Student: The target is a winged helix-turn-helix transcriptional regulator from Actinomycetes: MDDGIAEAYTALGIEGVPTRFSAALMFLEDGAMSIRDLAERCGVTHSAMSQSVAAMRKSGLVDSEPGEDARSRIVSLTDHGREVAPQLWNEWYATERAVREVADEAGISLDEVVTSMSAALDRESFTDRLLRQMREDSTRAQGFPTSQSFPKSQGDR

The starting design is a 66-residue minibinder: RRRGRRSRRERERERRALRIMAHLLYDRARDAANEWADENGVDDEDRARLLAAIVGVLFFLLLERQ

Predicted starting complex, target first:
Amino acid sequence: MDDGIAEAYTALGIEGVPTRFSAALMFLEDGAMSIRDLAERCGVTHSAMSQSVAAMRKSGLVDSEPGEDARSRIVSLTDHGREVAPQLWNEWYATERAVREVADEAGISLDEVVTSMSAALDRESFTDRLLRQMREDSTRAQGFPTSQSFPKSQGDR
Amino acid sequence: RRRGRRSRRERERERRALRIMAHLLYDRARDAANEWADENGVDDEDRARLLAAIVGVLFFLLLERQ
């Protein structure tokens, strides 16, 4: 890892926070919630979130207590977690600014990219474009090769 | 009828959740790119971070327009 990045993370107070914890900590700023709800918001399995919660507890970032339903666990930020979570936001916003800087130096406006791509999607959806491309590949492939044997592409015929 | 039944607080909360999801996409894309680079002997953490960040920012910008 670049030493400069490590120094910046230390200055923000987020050194040693694995990236897989970030979204969970950010969601928990809004209030305690069950492992099930947290897993759903973060798009992972209950088992994966349970493991992450155990690791976050070991790191002093969260607490976990039984809920009203004895089978559920309610997760909340500790005082330390409440100090760390805002710095994850600071890092994310700094990341966005850095991306825009690089794009600007390349002559690219990300806002203009989004506006243009949205207009293109308004004209023909991504799904319809995908289906059309798949039909063209089927025509191009003619006589569909048997299992796993694909001739080298030579261009549109 | 307008979408005016949703309060300013509800819209702000939805934007915040969207930003958190954008950050999650950035983290996952960065990890995937680094994993691929490690498997293929490529060591370019700057490009992986830049590309992942672009994914997250574009995700947010595209979806906030709804």
């Amino acid at each position: 890892m670049d030493d400069g990045i490590a120094e910046a993370y230390t200055a923000l107070g987020i050194e040693g926070v694995p990236t897989r914890f970030s979204a969970a900590l950010m969601f928990l700023e809004d209030g305690a919630m069950s492992i099930r709800d947290l897993a759903e918001r973060c798009g992972v399995t209950h088992s994966a979130m349970s493991q992450s919660v155990a690791a976050m507890r070991k790191s002093g970032l969260v607490d976990s207590e039984p809920g009203e339903d004895a089978r559920s666990r309610i997760v909340s930020l500790t005082d330390h977690g409440r100090e760390v979570a805002p710095q994850l936001w600071n890092e994310w916003y700094a990341t966005e600014r850095a991306v825009r800087e690089v794009a600007d130096e390349a002559g690219i406006s990300l806002d203009e990219v989004v506006t243009s791509m949205s207009a293109a999607l308004d004209r023909e959806s991504f799904t319809d474009r995908l289906l059309r491309q798949m039909r063209e590949d089927s025509t191009r492939a003619q006589g569909f090769p048997t299992s796993q044997s694909f001739p080298k592409s030579q261009g549109d015929r | 009828r307008r979408r005016g039944r949703r309060s300013r607080r509800e819209r702000e909360r939805e934007r915040r959740a969207l930003r958190i999801m954008a950050h999650l996409l950035y983290d996952r894309a960065r990890d995937a790119a680094n994993e691929w680079a490690d498997e293929n002997g490529v060591d370019d953490e700057d490009r992986a971070r830049l590309l992942a960040a672009i994914v997250g920012v574009l995700f947010f910008l595209l979806l906030e327009r709804q």

Where do they meet?

Tutor: The binder's first helix lies against target residues A23, M26, F27, W89 and W92, with salt bridges to E29 and D30. Its second helix reaches target I5, Y9, V102, L110 and V114. All structures and binding effects here are computed, not measured in a laboratory. Each candidate is built on and compared with the best design so far, the reference.

Student: Does binding survive M21Q/A22W/G56K intact?

Tutor: No, it is predicted to weaken. In the reference, M21 rests on target F27, while A22 and G56 graze target W92. Larger side chains may crowd that tryptophan, but the candidate has no reliable pose to show it.

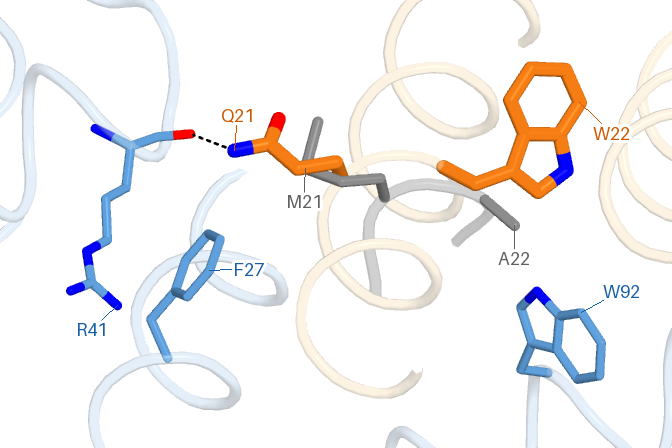
M21Q/A22W near target F27, R41 and W92, with old side chains gray, new ones orange and target residues blue. In every panel, a dashed line is a polar contact in that particular model; a bond that most other predictions lack is treated as absent in the text.

Student: Describe the change in predicted affinity resulting from A22V/D27E.

Tutor: Predicted affinity falls. Binder A22 sits beside target W92, and binder D27 against target T19. Valine adds a branch and glutamate adds length, so either might fit poorly, though the new arrangement is uncertain.

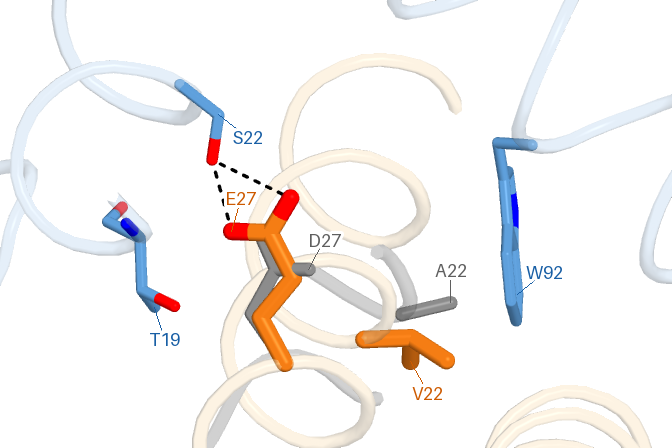
A22V/D27E beside target T19, S22 and W92.

Student: By your best estimate, does L58Y/L61H strengthen, weaken or preserve binding?

Tutor: Weakens, by this prediction. Both leucines touch target L110, and L61 also meets target V114. More polar rings may suit this aliphatic patch less well, but the candidate cannot be placed confidently.

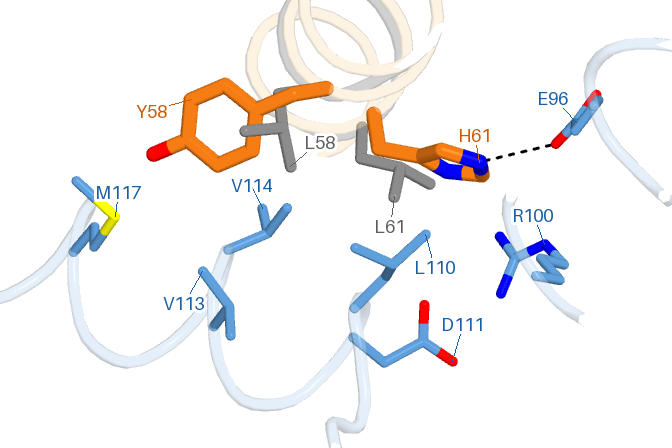
L58Y/L61H with target residues including L110, D111 and V114.

Student: Would R16L/R30L/A53H make the binder better?

Tutor: Probably not; predicted binding looks worse. Leucine cannot keep R16's salt bridges to target E29 and D30. Binder R30 lies on target T19, and A53 brushes target W92, T95 and V99, where histidine may be cramped. Without a dependable pose, the cause stays open.

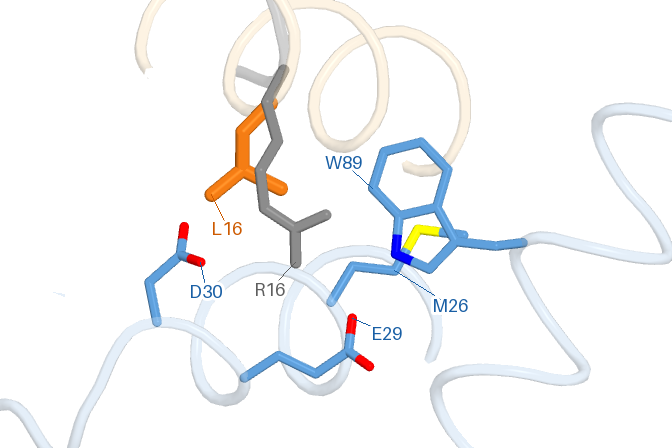
R16L laid onto the earlier design's pose, near target M26, E29, D30 and W89.

Student: Rank A17E/I54L against the reference: which binds more strongly?

Tutor: The candidate is predicted to be far stronger. A17 has no steady contact, whereas E17 forms a salt bridge with target R41. I54 only grazes target V99, while leucine, branching farther from the backbone, settles against both V99 and L110. Charge pairing and hydrophobic fit could each contribute, and this becomes the reference.

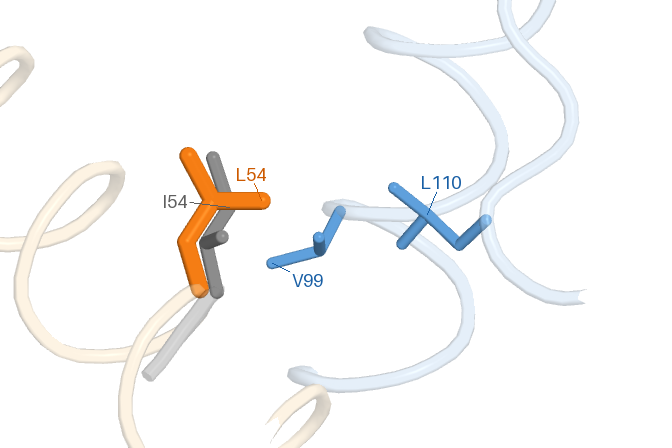
I54L beside target V99 and L110.

Student: Does binding survive A22Y/L61Y/R65Q intact?

Tutor: No, predicted binding weakens sharply. Tyrosines replace a small residue beside target W92 and a leucine on target L110 and V114, while the arginine that hydrogen-bonds to target T115 is removed. Crowding is plausible, but no trustworthy pose emerges.

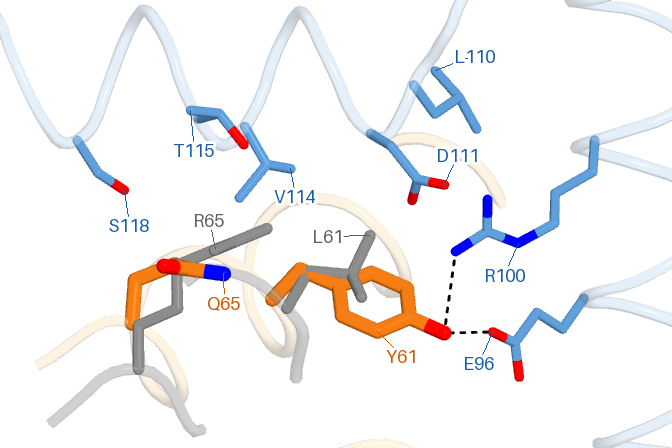
L61Y/R65Q with target residues including L110, V114 and T115.

Student: How does predicted affinity change with H23Y/D27L?

Tutor: It rises. Y23 keeps the histidine's contacts with target M26 and W92, reaches L88 and E91, and hydrogen-bonds to E91. L27 lies on target T19 as the aspartate does, but without a charge, which may ease burial. Binder A22 and V57 also close against target W92. Both replacements carry forward.

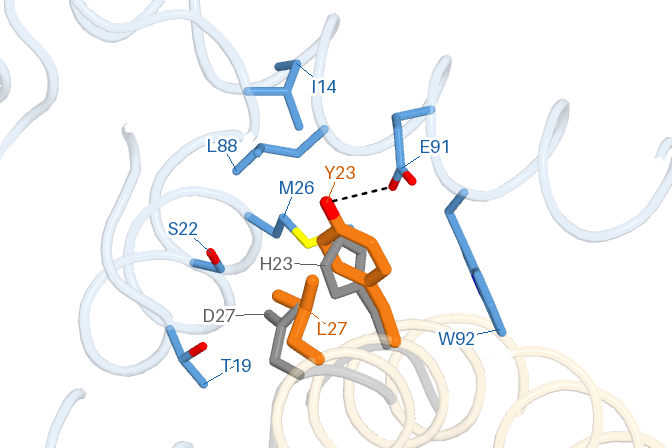
H23Y/D27L among target T19, M26, L88, E91 and W92.

Student: What is your best estimate for A53G/R65Q: stronger, weaker or preserved binding?

Tutor: Stronger, by this computed estimate. Glycine, like alanine, only skims target T95 and V99. R65 by now just brushes target D111, V114, T115 and S118, and glutamine brushes V114 alone. Binder R30 gains a hydrogen bond to target Y9, but A22 and V57 lose their packing against target W92. The contacts do not clearly explain the gain; both replacements stay.

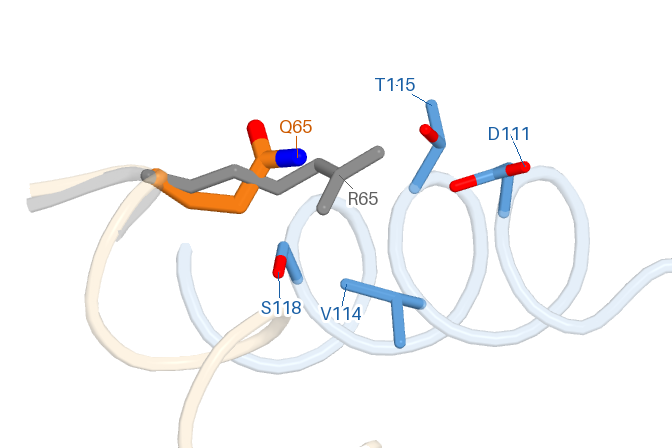
R65Q near target D111, V114, T115 and S118.

Student: Would E45P/A48V/R49Y make the binder better?

Tutor: Probably, yes, going by the prediction. E45 sits near target D2, another negative charge; proline packs there instead, presumably relieving repulsion. R49Y trades a hydrogen bond to target Y9 for nonpolar contact with target I5. Binder position 48 makes no steady contact either way. All three enter the reference, their separate effects unknown.

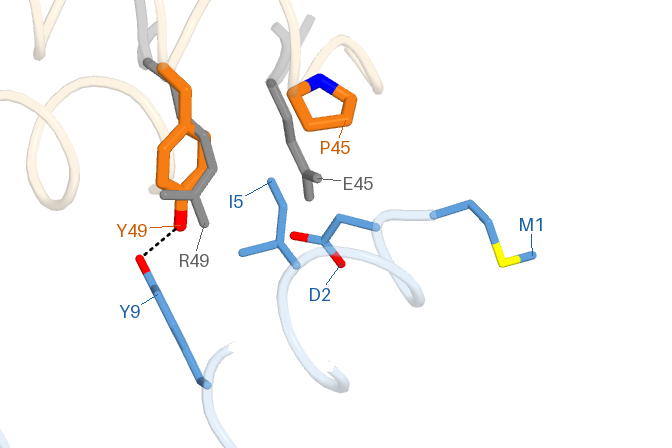
E45P/R49Y beside target M1, D2, I5 and Y9.

Student: Which binds more strongly, R19I/L27Q or the reference?

Tutor: Neither; they are predicted to be about equivalent. I19 keeps contact with target W89 and exchanges a backbone hydrogen bond to W92 for packing. Q27 stays on target T19 and adds a hydrogen bond to S22, while binder Y26 loses its bond to target T95. Gains and losses may cancel, and the reference stands.

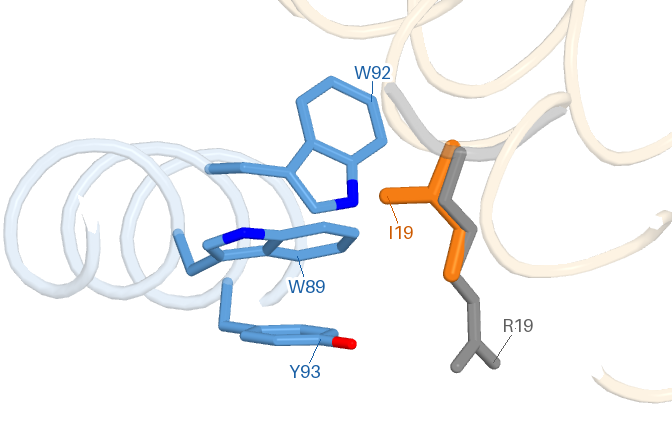
R19I near target W89, W92 and Y93.

Student: Does binding survive Y23F/L27F intact?

Tutor: No, it is expected to weaken greatly. Without the hydroxyl, binder F23 loses the hydrogen bond to target E91, and contact with L88 goes too. The binder's new F27 still meets target T19, but binder R30 lets go of target Y9. Either the missing hydroxyl or the added bulk could be responsible.

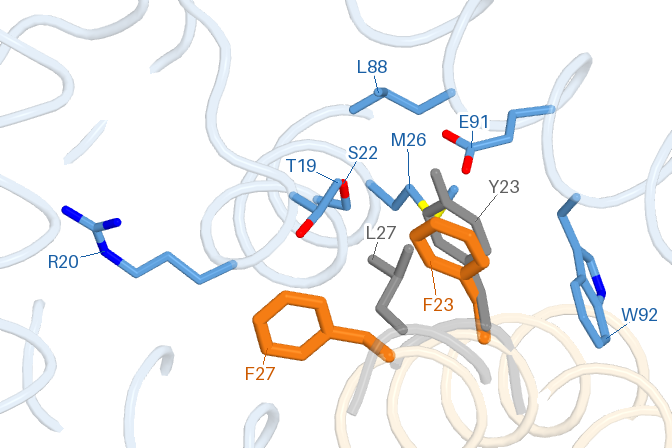
Y23F/L27F among target T19, M26, L88, E91 and W92.

Student: Describe what M21R/L54E does to predicted affinity.

Tutor: It falls. M21R exchanges packing against target F27 for a hydrogen bond to the backbone of target R41. L54E gives up target L110 and hardly reaches V99. Both put charges where nonpolar side chains meet hydrophobic surface, which is probably costly.

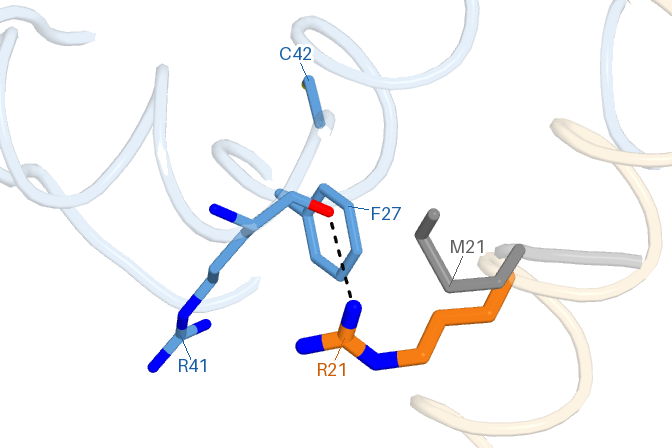
M21R beside target F27, R41 and C42.

Student: Would you estimate that Y26N/Y49L/L62D strengthens, weakens or preserves binding?

Tutor: Weakens, according to the prediction. Y26 lies against target E91, W92 and T95, hydrogen-bonding to E91 and T95; the shorter asparagine keeps only W92. L49 still touches target I5, and D62 still touches target V114, though a carboxylate is a poor partner for valine. The loss may be shared.

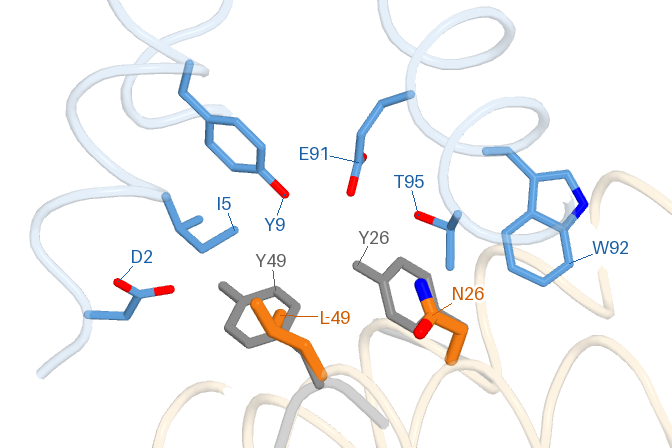
Y26N/Y49L with target residues including I5, E91, W92 and T95.

Student: Would L27F/R30L improve the binder?

Tutor: Probably not; modelled binding looks far worse. Phenylalanine keeps contact with target T19, but L30 loses the arginine's hydrogen bond to target Y9 and finds no steady partner. Binder Y26 also loses its bond to target E91. Both candidates containing L27F fall steeply, which casts suspicion on the ring without isolating it.

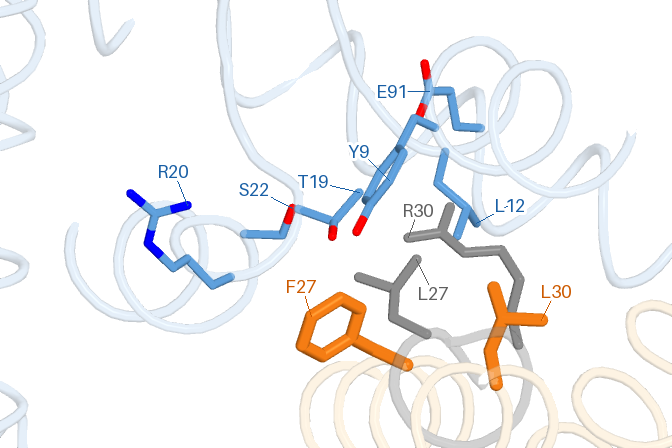
L27F/R30L near target Y9, T19, S22 and E91.

Student: Rank R16L/P45I against the reference.

Tutor: The reference is predicted to bind more strongly. L16 keeps target W89 but loses the salt bridges to target E29 and D30 and a hydrogen bond to the backbone of M26. I45 touches target I5 as well as D2, so the lost charge pairing seems the likelier cause.

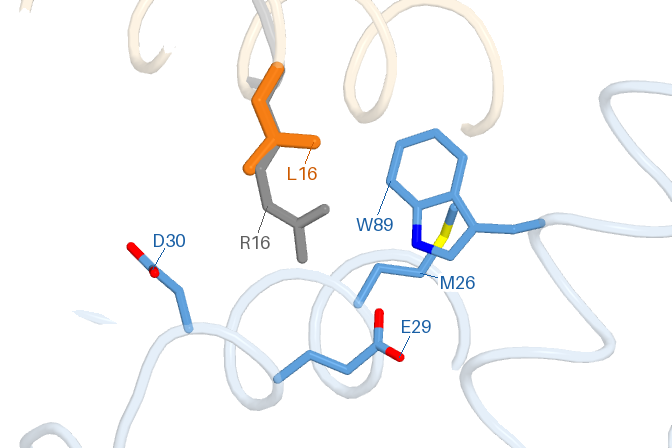
R16L beside target M26, E29, D30 and W89.

Student: Does binding survive I20V/Y23I intact?

Tutor: No, it weakens in the prediction. V20, though smaller, retains the isoleucine's partners, target A23, M26, F27 and W89. I23 meets target M26, W89 and W92 but loses L88 and E91, hydrogen bond included. That again suggests the tyrosine's reach and hydroxyl matter.

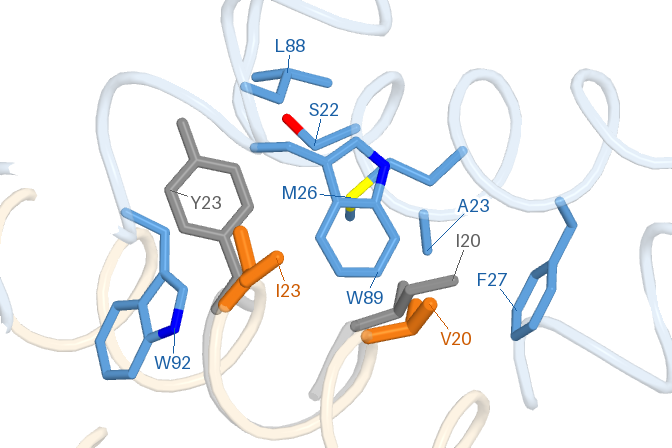
I20V/Y23I among target A23, M26, F27, L88, W89 and W92.

Student: Which design is best overall?

Tutor: The one carrying A17E/H23Y/D27L/E45P/A48V/R49Y/A53G/I54L/R65Q, which has a confidently modelled interface and is predicted to bind far better than the start: RRRGRRSRRERERERRELRIMAYLLYLRARDAANEWADENGVDDPDRVYLLAGLVGVLFFLLLEQQ

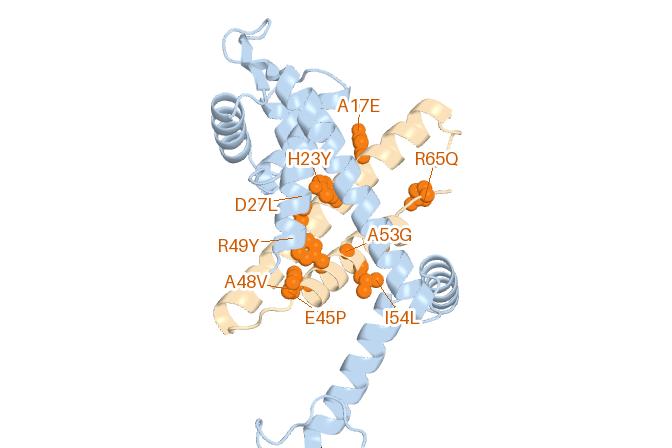
The final complex, with the target pale blue, the binder pale orange and side chains that differ from the start as orange spheres.

Student: What does this target want from a binder?

Tutor: The predictions favor a hydrophobic center edged with matching polar groups, although replacements come in sets, so individual roles are inferred. On the binder's first helix, that means arginine at 16 for target E29 and D30, glutamate at 17 for target R41, and nonpolar residues at 20 and 21 over target F27. Tyrosines at 23 and 26 combine packing against target W92 with hydrogen bonds to E91, and arginine at 30 reaches target Y9. Binder position 27 appears to accept leucine or glutamine.

On the second helix, they favor leucines at 54, 61 and 62 along target V99, L110 and V114, with uncharged residues at 45 and 49 near target D2 and I5. They disfavor candidates that enlarge binder position 22, put phenylalanine at 27 or a ring at 61, remove R16 or either first-helix tyrosine contacting the target, or bring charge onto the hydrophobic patches.